Antibody mutations against a glutaredoxin domain-containing protein

The target is a glutaredoxin domain-containing protein from unclassified Nitrospirota.

Target sequence: MILYSTDWCPQCKKAKAYLDSLGVSLVEYDVDADEAKRAEMLEKSKGSRGVPLIDVEGIIIRGNNQAAIKKAVEKKRNPE

Starting antibody Fv, with heavy (HC) and light (LC) chains each numbered sequentially: VH: EVQLVESGGGLVKPGGSLKLSCAASGFTFSKFYMSWVRQTPEKRLEWVATIISNGKYIYYPDSVKGRFTISRDNAKNSLYLQMSSLRSEDTAMYYCARLSWFSPRPEGMSYWGQGTSVTVSS VL: EIVLTQSPALMAASPGEKVTITCSVSLSVSNALLFWYQQKSETSPKPWIYGFSKLVSGVPVRFSGSGSGTSYSLTISSMEAEDAATYYCQQEVDGRQTFGGGTKLEIK

Folding the sequences together gives this model.
């Protein structure tokens, strides 16, 4: 599971805390510091520059949308 | 120095067409998102279009969607706005703007040209 | 639909007064994509504040930005004559840009 974030983003910190509370394995990239991961994020968002962007194994969630995050995590834990 | 120079404005009748150009210099044009923004006679700022660095994704407000087309030529460091079916409410100063996020900082529309004037009148 | 509402539309301040300009947004998303611009007569807008609270290089430290959720403010701690201008807020959401109606600030 991937979190694209920046150091100055309060919503990114809230999203990280929420993802941690769900017990997921998380990889976090700082898109201010890492140009390659910034480009990767922008491809997934179809050019939208907003952070956080969360990739739940192919499910792209824009912003700290905790309901959508929970739904995506549950869907990947209980595939049909 | 970063420079953005708009051209192609003028007087046009309702229903007419114009193509605006923006010549960019002083930066790596192909690395930046570009936008058109207009300022009405009432001094309102209205976003018109955004195109990402490689041109793959384009965004318009509903007010111009289907009438205006943004495009870019990265080999010529140029941004374009093809306007058609022009209306009196399209009368404005049209600015070319560079969007900046990642270096040095996400400053929004970090550089603006001086504008080109479009007047739609009978 | 996203709407940015600035208040007041017009105000005047004497040198040394504290000035506060507000921007109310209809949809709260990312504070990182909330910006302020300064525009003086006969010129194009200039970036002024980014990330809702951070000053663009060269902006005087008497300026500050604050806010959260749907309410944001630009503050001048002590008005100077050169601060007379029109100020616009702007938000980006999902590639779409929206500007506030502007606040014209005059010196008394």
């Amino acid at each position: 599971m991937i979190l694209y974030s920046t150091d100055w983003c309060p919503q990114c910190k809230k999203a990280k805390a929420y993802l941690d509370s769900l017990g997921v394995s998380l990889v976090e990239y700082d898109v201010d510091a890492d140009e390659a991961k910034r480009a990767e994020m922008l491809e997934k968002s179809k050019g939208s520059r907003g952070v956080p962007l969360i990739d739940v194994e192919g499910i792209i969630i824009r912003g700290n949308n905790q309901a959508a995050i929970k739904k995506a995590v549950e869907k990947k834990r209980n595939p049909e | 120095e970063v420079q953005l120079v708009e051209s192609g404005g003028g007087l046009v009748k309702p229903g007419g067409s114009l193509k605006l150009s923006c010549a960019a210099s002083g930066f790596t044009f192909s690395k930046f998102y570009m936008s058109w923004v207009r300022q009405t006679p009432e001094k309102r700022l209205e976003w018109v279009a955004t195109i990402i660095s490689n041109g793959k994704y384009i965004y318009y407000p509903d007010s111009v969607k289907g009438r205006f087309t943004i495009s870019r030529d990265n080999a010529k460091n140029s941004l374009y706005l093809q306007m058609s079916s022009l209306r009196s409410e399209d009368t404005a100063m049209y600015y070319c703007a560079r969007l900046s996020w990642f270096s040095p900082r996400p400053e929004g529309m970090s550089y603006w040209g001086q504008g080109t004037s479009v007047t739609v009148s009978s | 639909e996203i709407v940015l509402t600035q208040s007041p539309a017009l105000m005047a301040a004497s040198p040394g007064e504290k000035v506060t300009i507000t921007c109310s947004v209809s949809l709260s998303v990312s504070n990182a994509l909330l910006f302020w611009y300064q525009q003086k007569s006969e010129t194009s807008p200039k970036p002024w504040i980014y990330g809702f609270s951070k000053l663009v290089s060269g902006v005087p430290v008497r300026f500050s930005g604050s806010g959260s959720g749907t309410s944001y403010s630009l503050t001048i701690s002590s008005m100077e004559a050169e601060d007379a201008a029109t100020y616009y807020c702007q938000q980006e959401v999902d590639g779409r840009q929206t500007f506030g109606g502007g606040t014209k600030l005059e010196i008394k």

All structures and binding effects described here are predicted by computation, not measured in a laboratory.

1. Due to HC Tyr59Phe and LC Phe52Tyr, the predicted interaction is reinforced relative to the starting antibody. Without its hydroxyl, HC residue 59 in CDR-H2 gives up a hydrogen bond to the backbone of target Lys46 and packs against target Gly47, as HC Tyr57 now does too. Glycine leaves its backbone exposed, which may suit a flat ring. LC residue 52 has no steady contact in either form. The pair becomes the baseline.

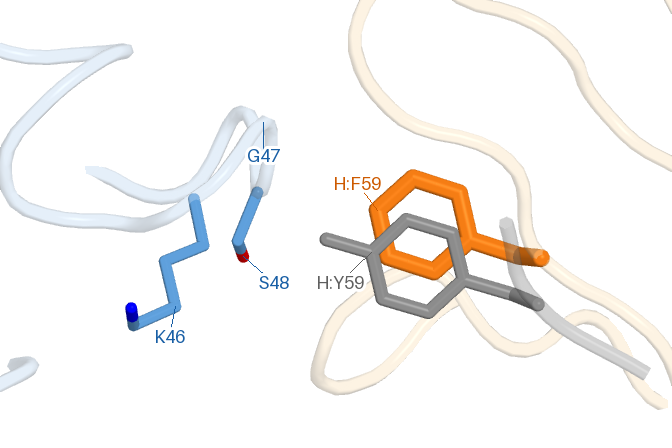
HC Tyr59Phe beside target Lys46, Gly47 and Ser48, with the old side chain gray, the new one orange and target residues blue. The close-ups each come from a single predicted structure, whose polar contacts are dashed; the description keeps to bonds found in a majority of the models.

2. As a variant of the baseline, the design with HC Lys31Asn and HC Tyr57Leu is predicted to be a much weaker binder. HC Lys31 only grazes target Glu35, but HC Tyr57 hydrogen-bonds to target Glu43 and lies against Glu43, Lys46 and Gly47. Leucine has neither ring nor hydroxyl, a plausible cause, although the variant cannot be placed reliably on the target. The baseline stays.

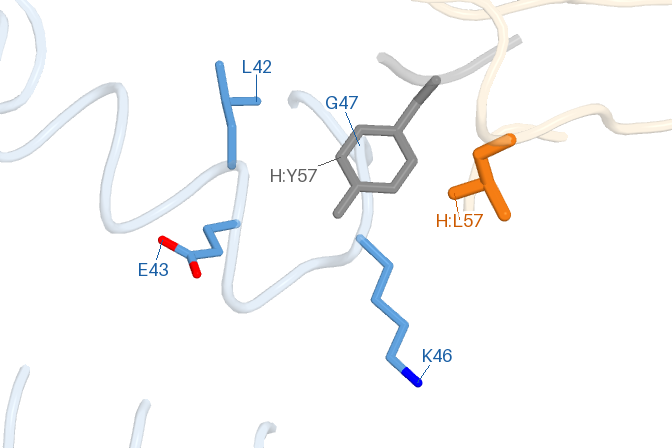
HC Tyr57Leu with target Leu42, Glu43, Lys46 and Gly47.

3. With HC Trp101Pro and HC Arg105Lys, the binder is expected to grip the target about the same. In CDR-H3, the tryptophan rests on target Arg38, Leu42 and Arg49, whereas proline just brushes the last two. HC residue 105 loses its contact with target Trp8. These losses cost surprisingly little, suggesting that neither large side chain is essential here. Neither mutation is kept.

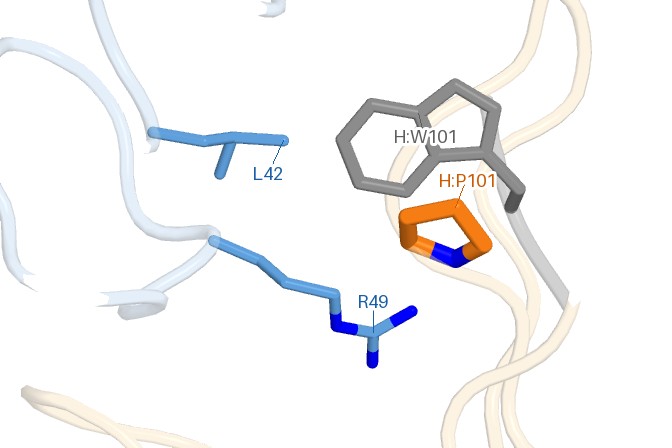
HC Trp101Pro near target Leu42 and Arg49, with the old binder laid onto the new pose.

4. HC Trp101Tyr with HC Phe102Leu is worth a look, because it improves predicted binding. HC Tyr101 has no steady contact, and HC Leu102 keeps only target Arg49 from the phenylalanine's partners, Trp8, Val31, Arg49 and Val51. Meanwhile, LC Ser30 gains packing on target Gln11 and Gly63 and a hydrogen bond to the Asn64 backbone. A slimmer CDR-H3 may let the light chain settle closer, though HC Tyr57 and HC Arg105 lose contacts. Both mutations join the baseline.

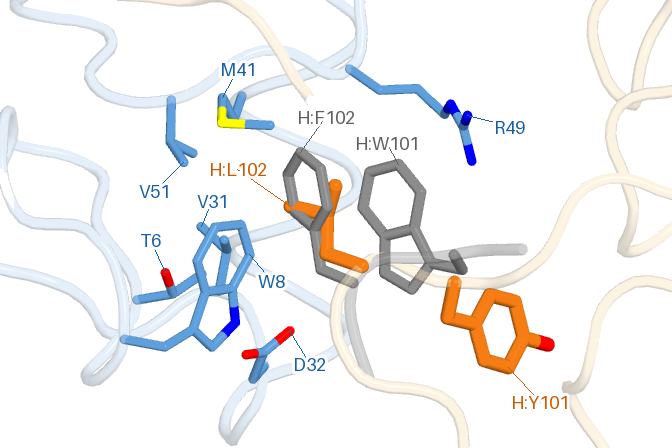
HC Trp101Tyr and HC Phe102Leu amid target Thr6, Trp8, Val31, Asp32, Met41, Arg49 and Val51.

5. The predicted effect of HC Leu99Glu and HC Ser100Ala on affinity is detrimental. Glutamate preserves the leucine's packing on target Arg49 and adds a salt bridge, but the backbone hydrogen bond from HC residue 100 to that arginine disappears. The binder also shifts, pulling LC Ser30 off target Gln11 and Gly63 while forming contacts elsewhere. The rearrangement may outweigh the new charge pair. The baseline is unchanged.

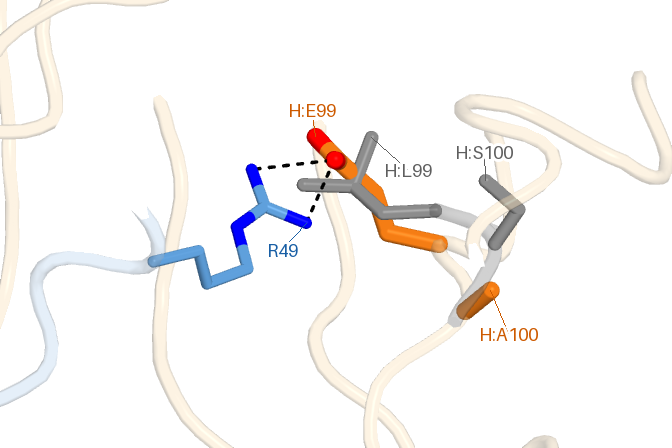
HC Leu99Glu and HC Ser100Ala beside target Arg49.

6. Once HC Tyr33Ser and HC Ile52Thr are introduced, the antibody becomes a weaker binder in the model. HC Tyr33 in CDR-H1 covers target Leu42, Gly47 and Arg49 and hydrogen-bonds to the Gly47 backbone, while the short serine holds none of them. HC Thr52 packs on target Gly47 and HC Tyr57 regains contacts, but these apparently cannot replace the ring. Both mutations are dropped.

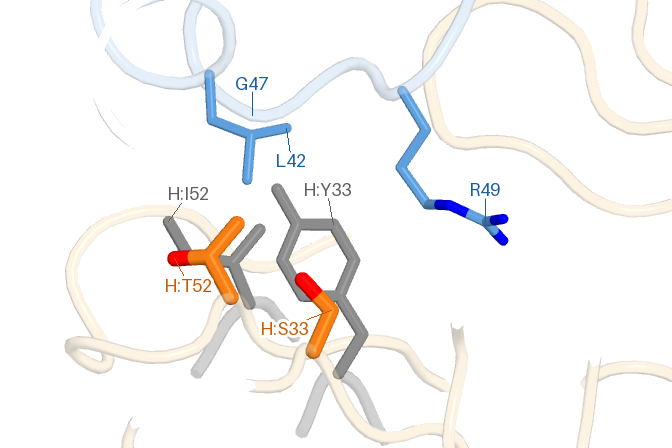
HC Tyr33Ser and HC Ile52Thr near target Leu42, Gly47 and Arg49.

7. Due to HC Leu99Thr, Ser100Asp, Leu102Ser and Ser103Lys, the modelled interaction is severely undermined. HC Asp100 retains the backbone hydrogen bond to target Arg49, but the smaller, polar residues at HC 99 and 102 stop packing on that arginine. HC Ser103 bonds to target Asp32 through both backbone and side chain; lysine loses these bonds despite its complementary charge. The pose moves as well, and no single mutation can be blamed. The baseline stands.

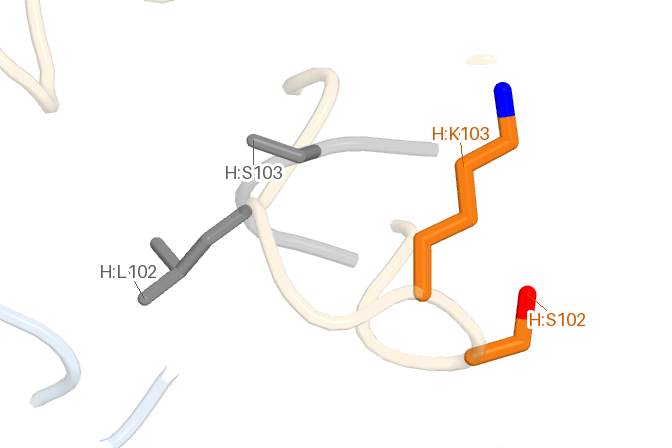
HC Leu102Ser and HC Ser103Lys, with the old binder laid onto the new pose and no target residue close enough to draw.

8. As a variant of the baseline, the design with HC Phe59Tyr and LC Tyr52Ser is a far weaker binder by prediction. In the baseline, HC Phe59 lies on target Gly47, and LC Tyr52 in CDR-L2 now packs on target Trp8. The variant has no dependable pose. Since the starting antibody accommodates HC Tyr59, removing the ring beside target Trp8 is the likelier cause. Neither change is carried forward.

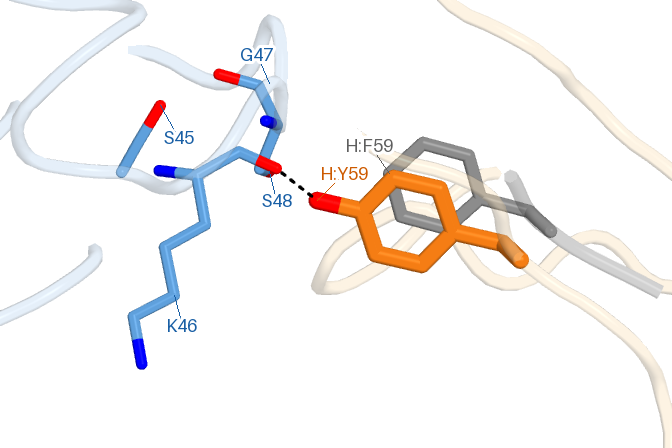
HC Phe59Tyr with target Ser45, Lys46, Gly47 and Ser48.

9. With HC Leu99Glu, Gly108Asn and Met109Glu plus LC Asp94Asn, the binder is predicted to grip the target better. HC Glu99 forms a salt bridge with target Arg49, this time with HC Ser100 in place. HC Tyr101 gains packing on target Val31 and Arg49 and a bond to the Arg49 backbone. LC Asn94 gives up the aspartate's salt bridge to target Arg62, and HC residues 108 and 109 make no steady contact. Closer engagement of target Arg49 may account for the gain. All four mutations enter the baseline.

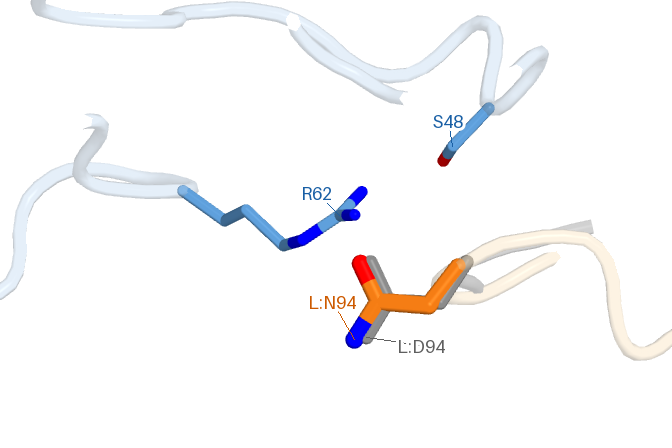
LC Asp94Asn beside target Ser48 and Arg62.

10. The combination of HC Phe59Tyr, Ser100Ala and Tyr101Leu with LC Leu34Met merits a look, because it impairs computed binding. HC Tyr59 trades packing on target Gly47 for the Lys46 backbone bond. HC Leu101 packs on target Arg38, Leu42 and Arg49, but loses the tyrosine's Val31 contact and Arg49 backbone bond. HC Ala100 keeps its own backbone bond, and LC residue 34 stays out of contact. The changes at HC 59 and 101 are plausible causes, though neither is isolated. The baseline holds.

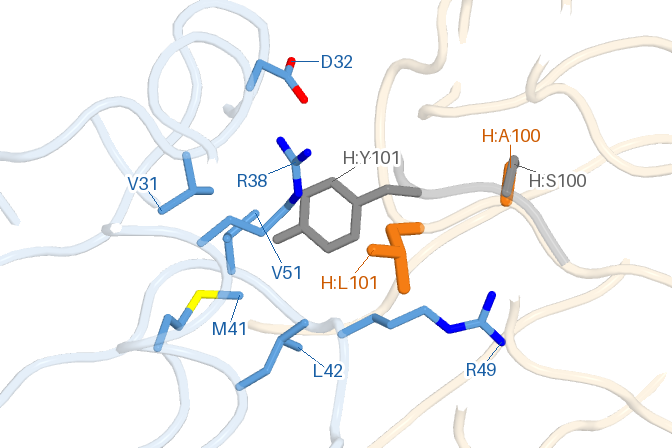
HC Tyr101Leu and HC Ser100Ala amid target Val31, Asp32, Arg38, Met41, Leu42, Arg49 and Val51.

11. The expected effect of LC Asn31Asp and LC Gly95Phe on affinity is strongly detrimental. LC Asn31 in CDR-L1 packs on target Arg62 and Gly63, while LC Gly95 in CDR-L3 skims target Ser48. An aspartate near arginine looks attractive, and replacing glycine with a bulky ring could distort the loop, but the variant gives no trustworthy pose to check either idea. Both are discarded.

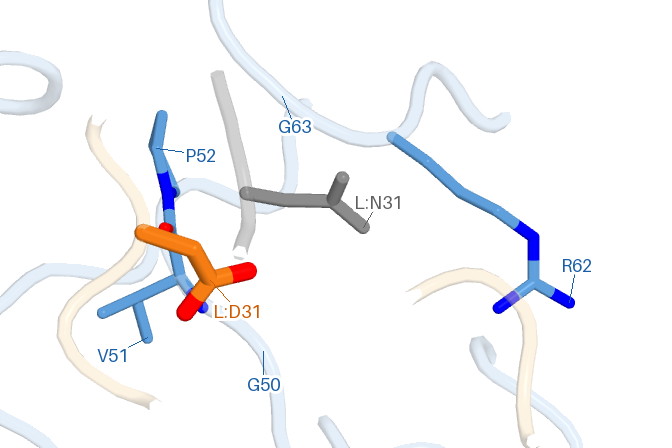
LC Asn31Asp near target Gly50, Val51, Pro52, Arg62 and Gly63, with the variant laid onto the earlier design's pose.

12. Once HC Tyr33Phe and LC Val29Ala are introduced, the antibody becomes a tighter binder in the prediction. HC Phe33 loses the tyrosine's contacts with target Gly47, including the hydrogen bond, but keeps Arg49 and reaches the hydrophobic Leu42. Nearby, HC Ile52 packs on target Gly47, and HC Lys56 and Tyr57 gain contacts with target Glu43, although HC Tyr101 leaves target Val31 and Arg49. LC residue 29 has no steady contact. Alongside design 6, this suggests that the ring at HC 33 matters more than its hydroxyl. This pair updates the baseline.

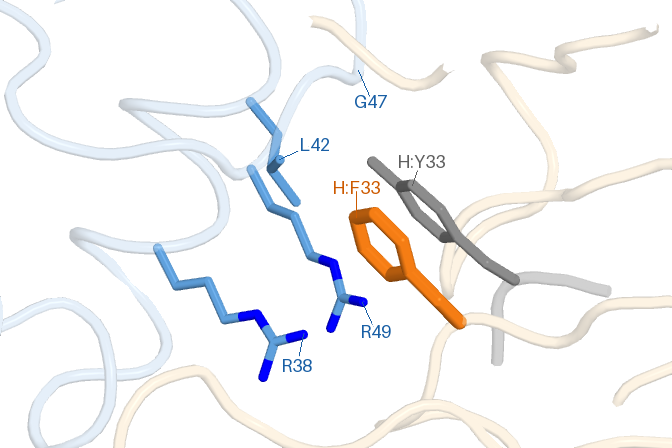
HC Tyr33Phe with target Arg38, Leu42, Gly47 and Arg49.

13. Due to HC Lys56Tyr and HC Tyr101Glu, the predicted interaction is greatly weakened. Neutral HC Tyr56 loses the lysine's salt bridge and packing with target Glu43. HC Tyr101, which now packs on target Asp32 and Arg38 and hydrogen-bonds to Glu35, gives way to a glutamate that pairs with Arg38 and touches Leu42. HC Leu102 also loses its hold on target Thr6 and Val51 and its Asp32 bond. The new salt bridge apparently cannot offset these losses. The baseline remains.

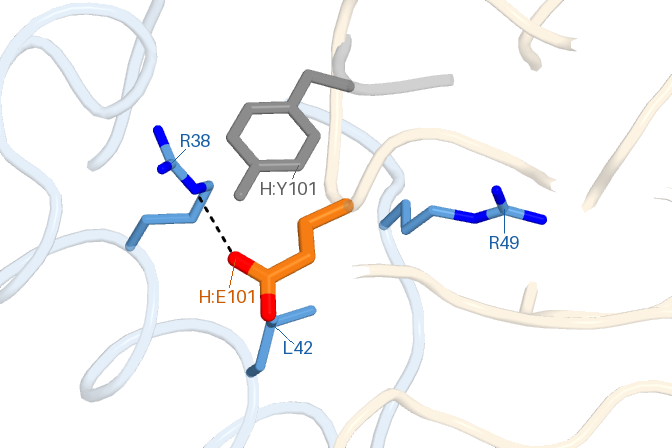
HC Tyr101Glu near target Arg38, Leu42 and Arg49, with the old binder laid onto the new pose.

14. Compared with the baseline, the variant with HC Lys31His and LC Leu33Tyr is expected to be a much weaker binder. The histidine hydrogen-bonds to target Glu35 and, through its backbone, to Arg38, both of which the lysine hardly reaches. However, LC Leu33 packs on target Arg49, and the tyrosine finds no steady contact. That loss may outweigh the added bonds. Neither mutation is retained.

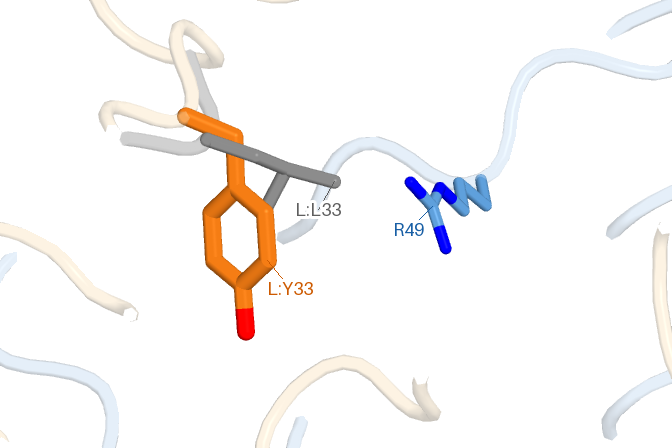
LC Leu33Tyr beside target Arg49.

15. With LC Leu33Tyr and LC Asn94Gln, the modelled binder grips the target far worse. This time LC Tyr33 packs on target Gly50 and bonds to the Val51 backbone, while the longer LC Gln94 packs on target Arg62. Yet the leucine's contact with target Arg49 is again missing. Two large setbacks sharing LC Leu33Tyr point to that mutation, although it is never tested alone. The baseline is kept.

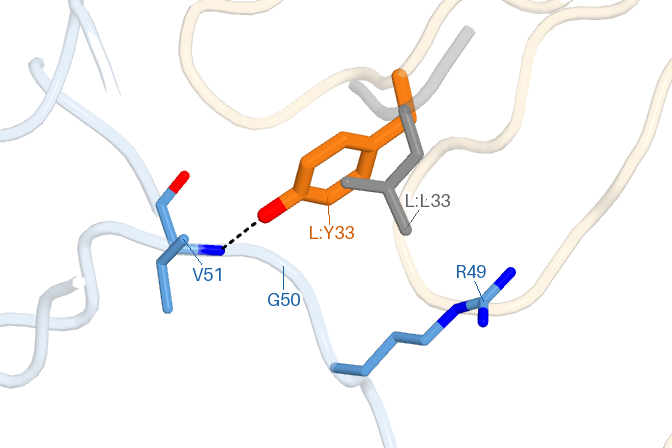
LC Leu33Tyr with target Arg49, Gly50 and Val51.

16. HC Phe33Tyr, Ile52Gln, Phe59Ser and Tyr101Arg deserve a look, because together they sharply impair predicted binding. HC Tyr33 recovers its bond to the target Gly47 backbone, but HC Gln52 and Ser59 both stop packing on that glycine, and HC Tyr57 loses its bond to target Glu43. HC Arg101 forms a salt bridge with target Glu35 while sitting close to the like-charged Arg38. Lost CDR-H2 packing and repulsion may both contribute. The baseline is unchanged.

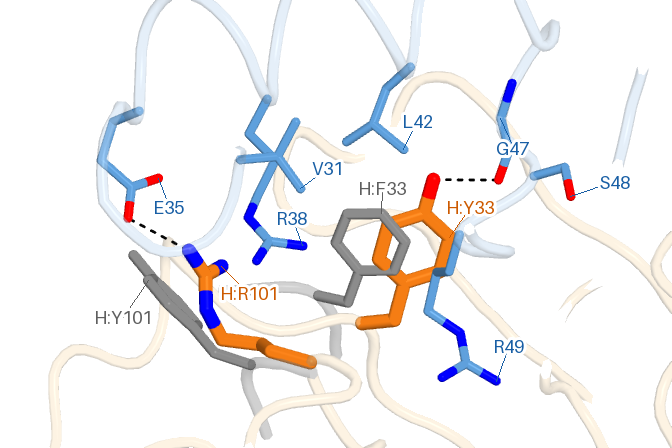
HC Phe33Tyr and HC Tyr101Arg amid target Val31, Glu35, Arg38, Leu42, Gly47, Ser48 and Arg49.

The best design overall is design 12, which accumulates the mutations of designs 1, 4, 9 and 12. It has a confidently modelled interface and is predicted to bind far better than the starting antibody.

Final sequence: VH: EVQLVESGGGLVKPGGSLKLSCAASGFTFSKFFMSWVRQTPEKRLEWVATIISNGKYIFYPDSVKGRFTISRDNAKNSLYLQMSSLRSEDTAMYYCARESYLSPRPENESYWGQGTSVTVSS VL: EIVLTQSPALMAASPGEKVTITCSVSLSASNALLFWYQQKSETSPKPWIYGYSKLVSGVPVRFSGSGSGTSYSLTISSMEAEDAATYYCQQEVNGRQTFGGGTKLEIK

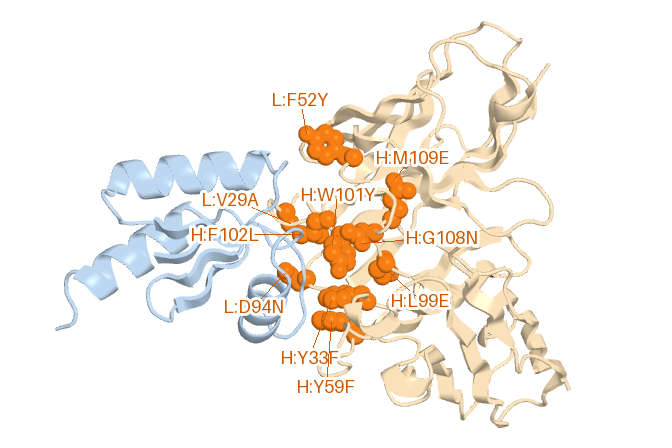
The whole final complex, with the target pale blue, the binder pale orange and side chains that differ from the start as orange spheres.

The predictions favor a binder that surrounds target Arg49, with acids at HC Glu99 and LC Glu92, hydrophobic packing from HC Phe33, HC Leu102 and LC Leu33, and a backbone bond from HC Ser100. Along target Glu43, Lys46 and Gly47, they favor a positive charge at HC 56, tyrosine at HC 57, and nonpolar HC Ile52 and Phe59. Target Trp8 appears to suit a ring at LC 52, while small polar residues, HC Ser103 and LC Ser30, bond to target Asp32 and Asn64. Neutral HC Tyr101 fits among the mixed charges of target Asp32, Glu35 and Arg38.

The predictions disfavor designs that strip the rings from HC 33, HC 57, HC 59 or LC 52, put tyrosine at LC 33 or phenylalanine at LC 95, or charge HC 101. Because mutations are always tested in groups, these preferences are inferences. Across the designs, an extra hydrogen bond or salt bridge often fails to make up for lost packing.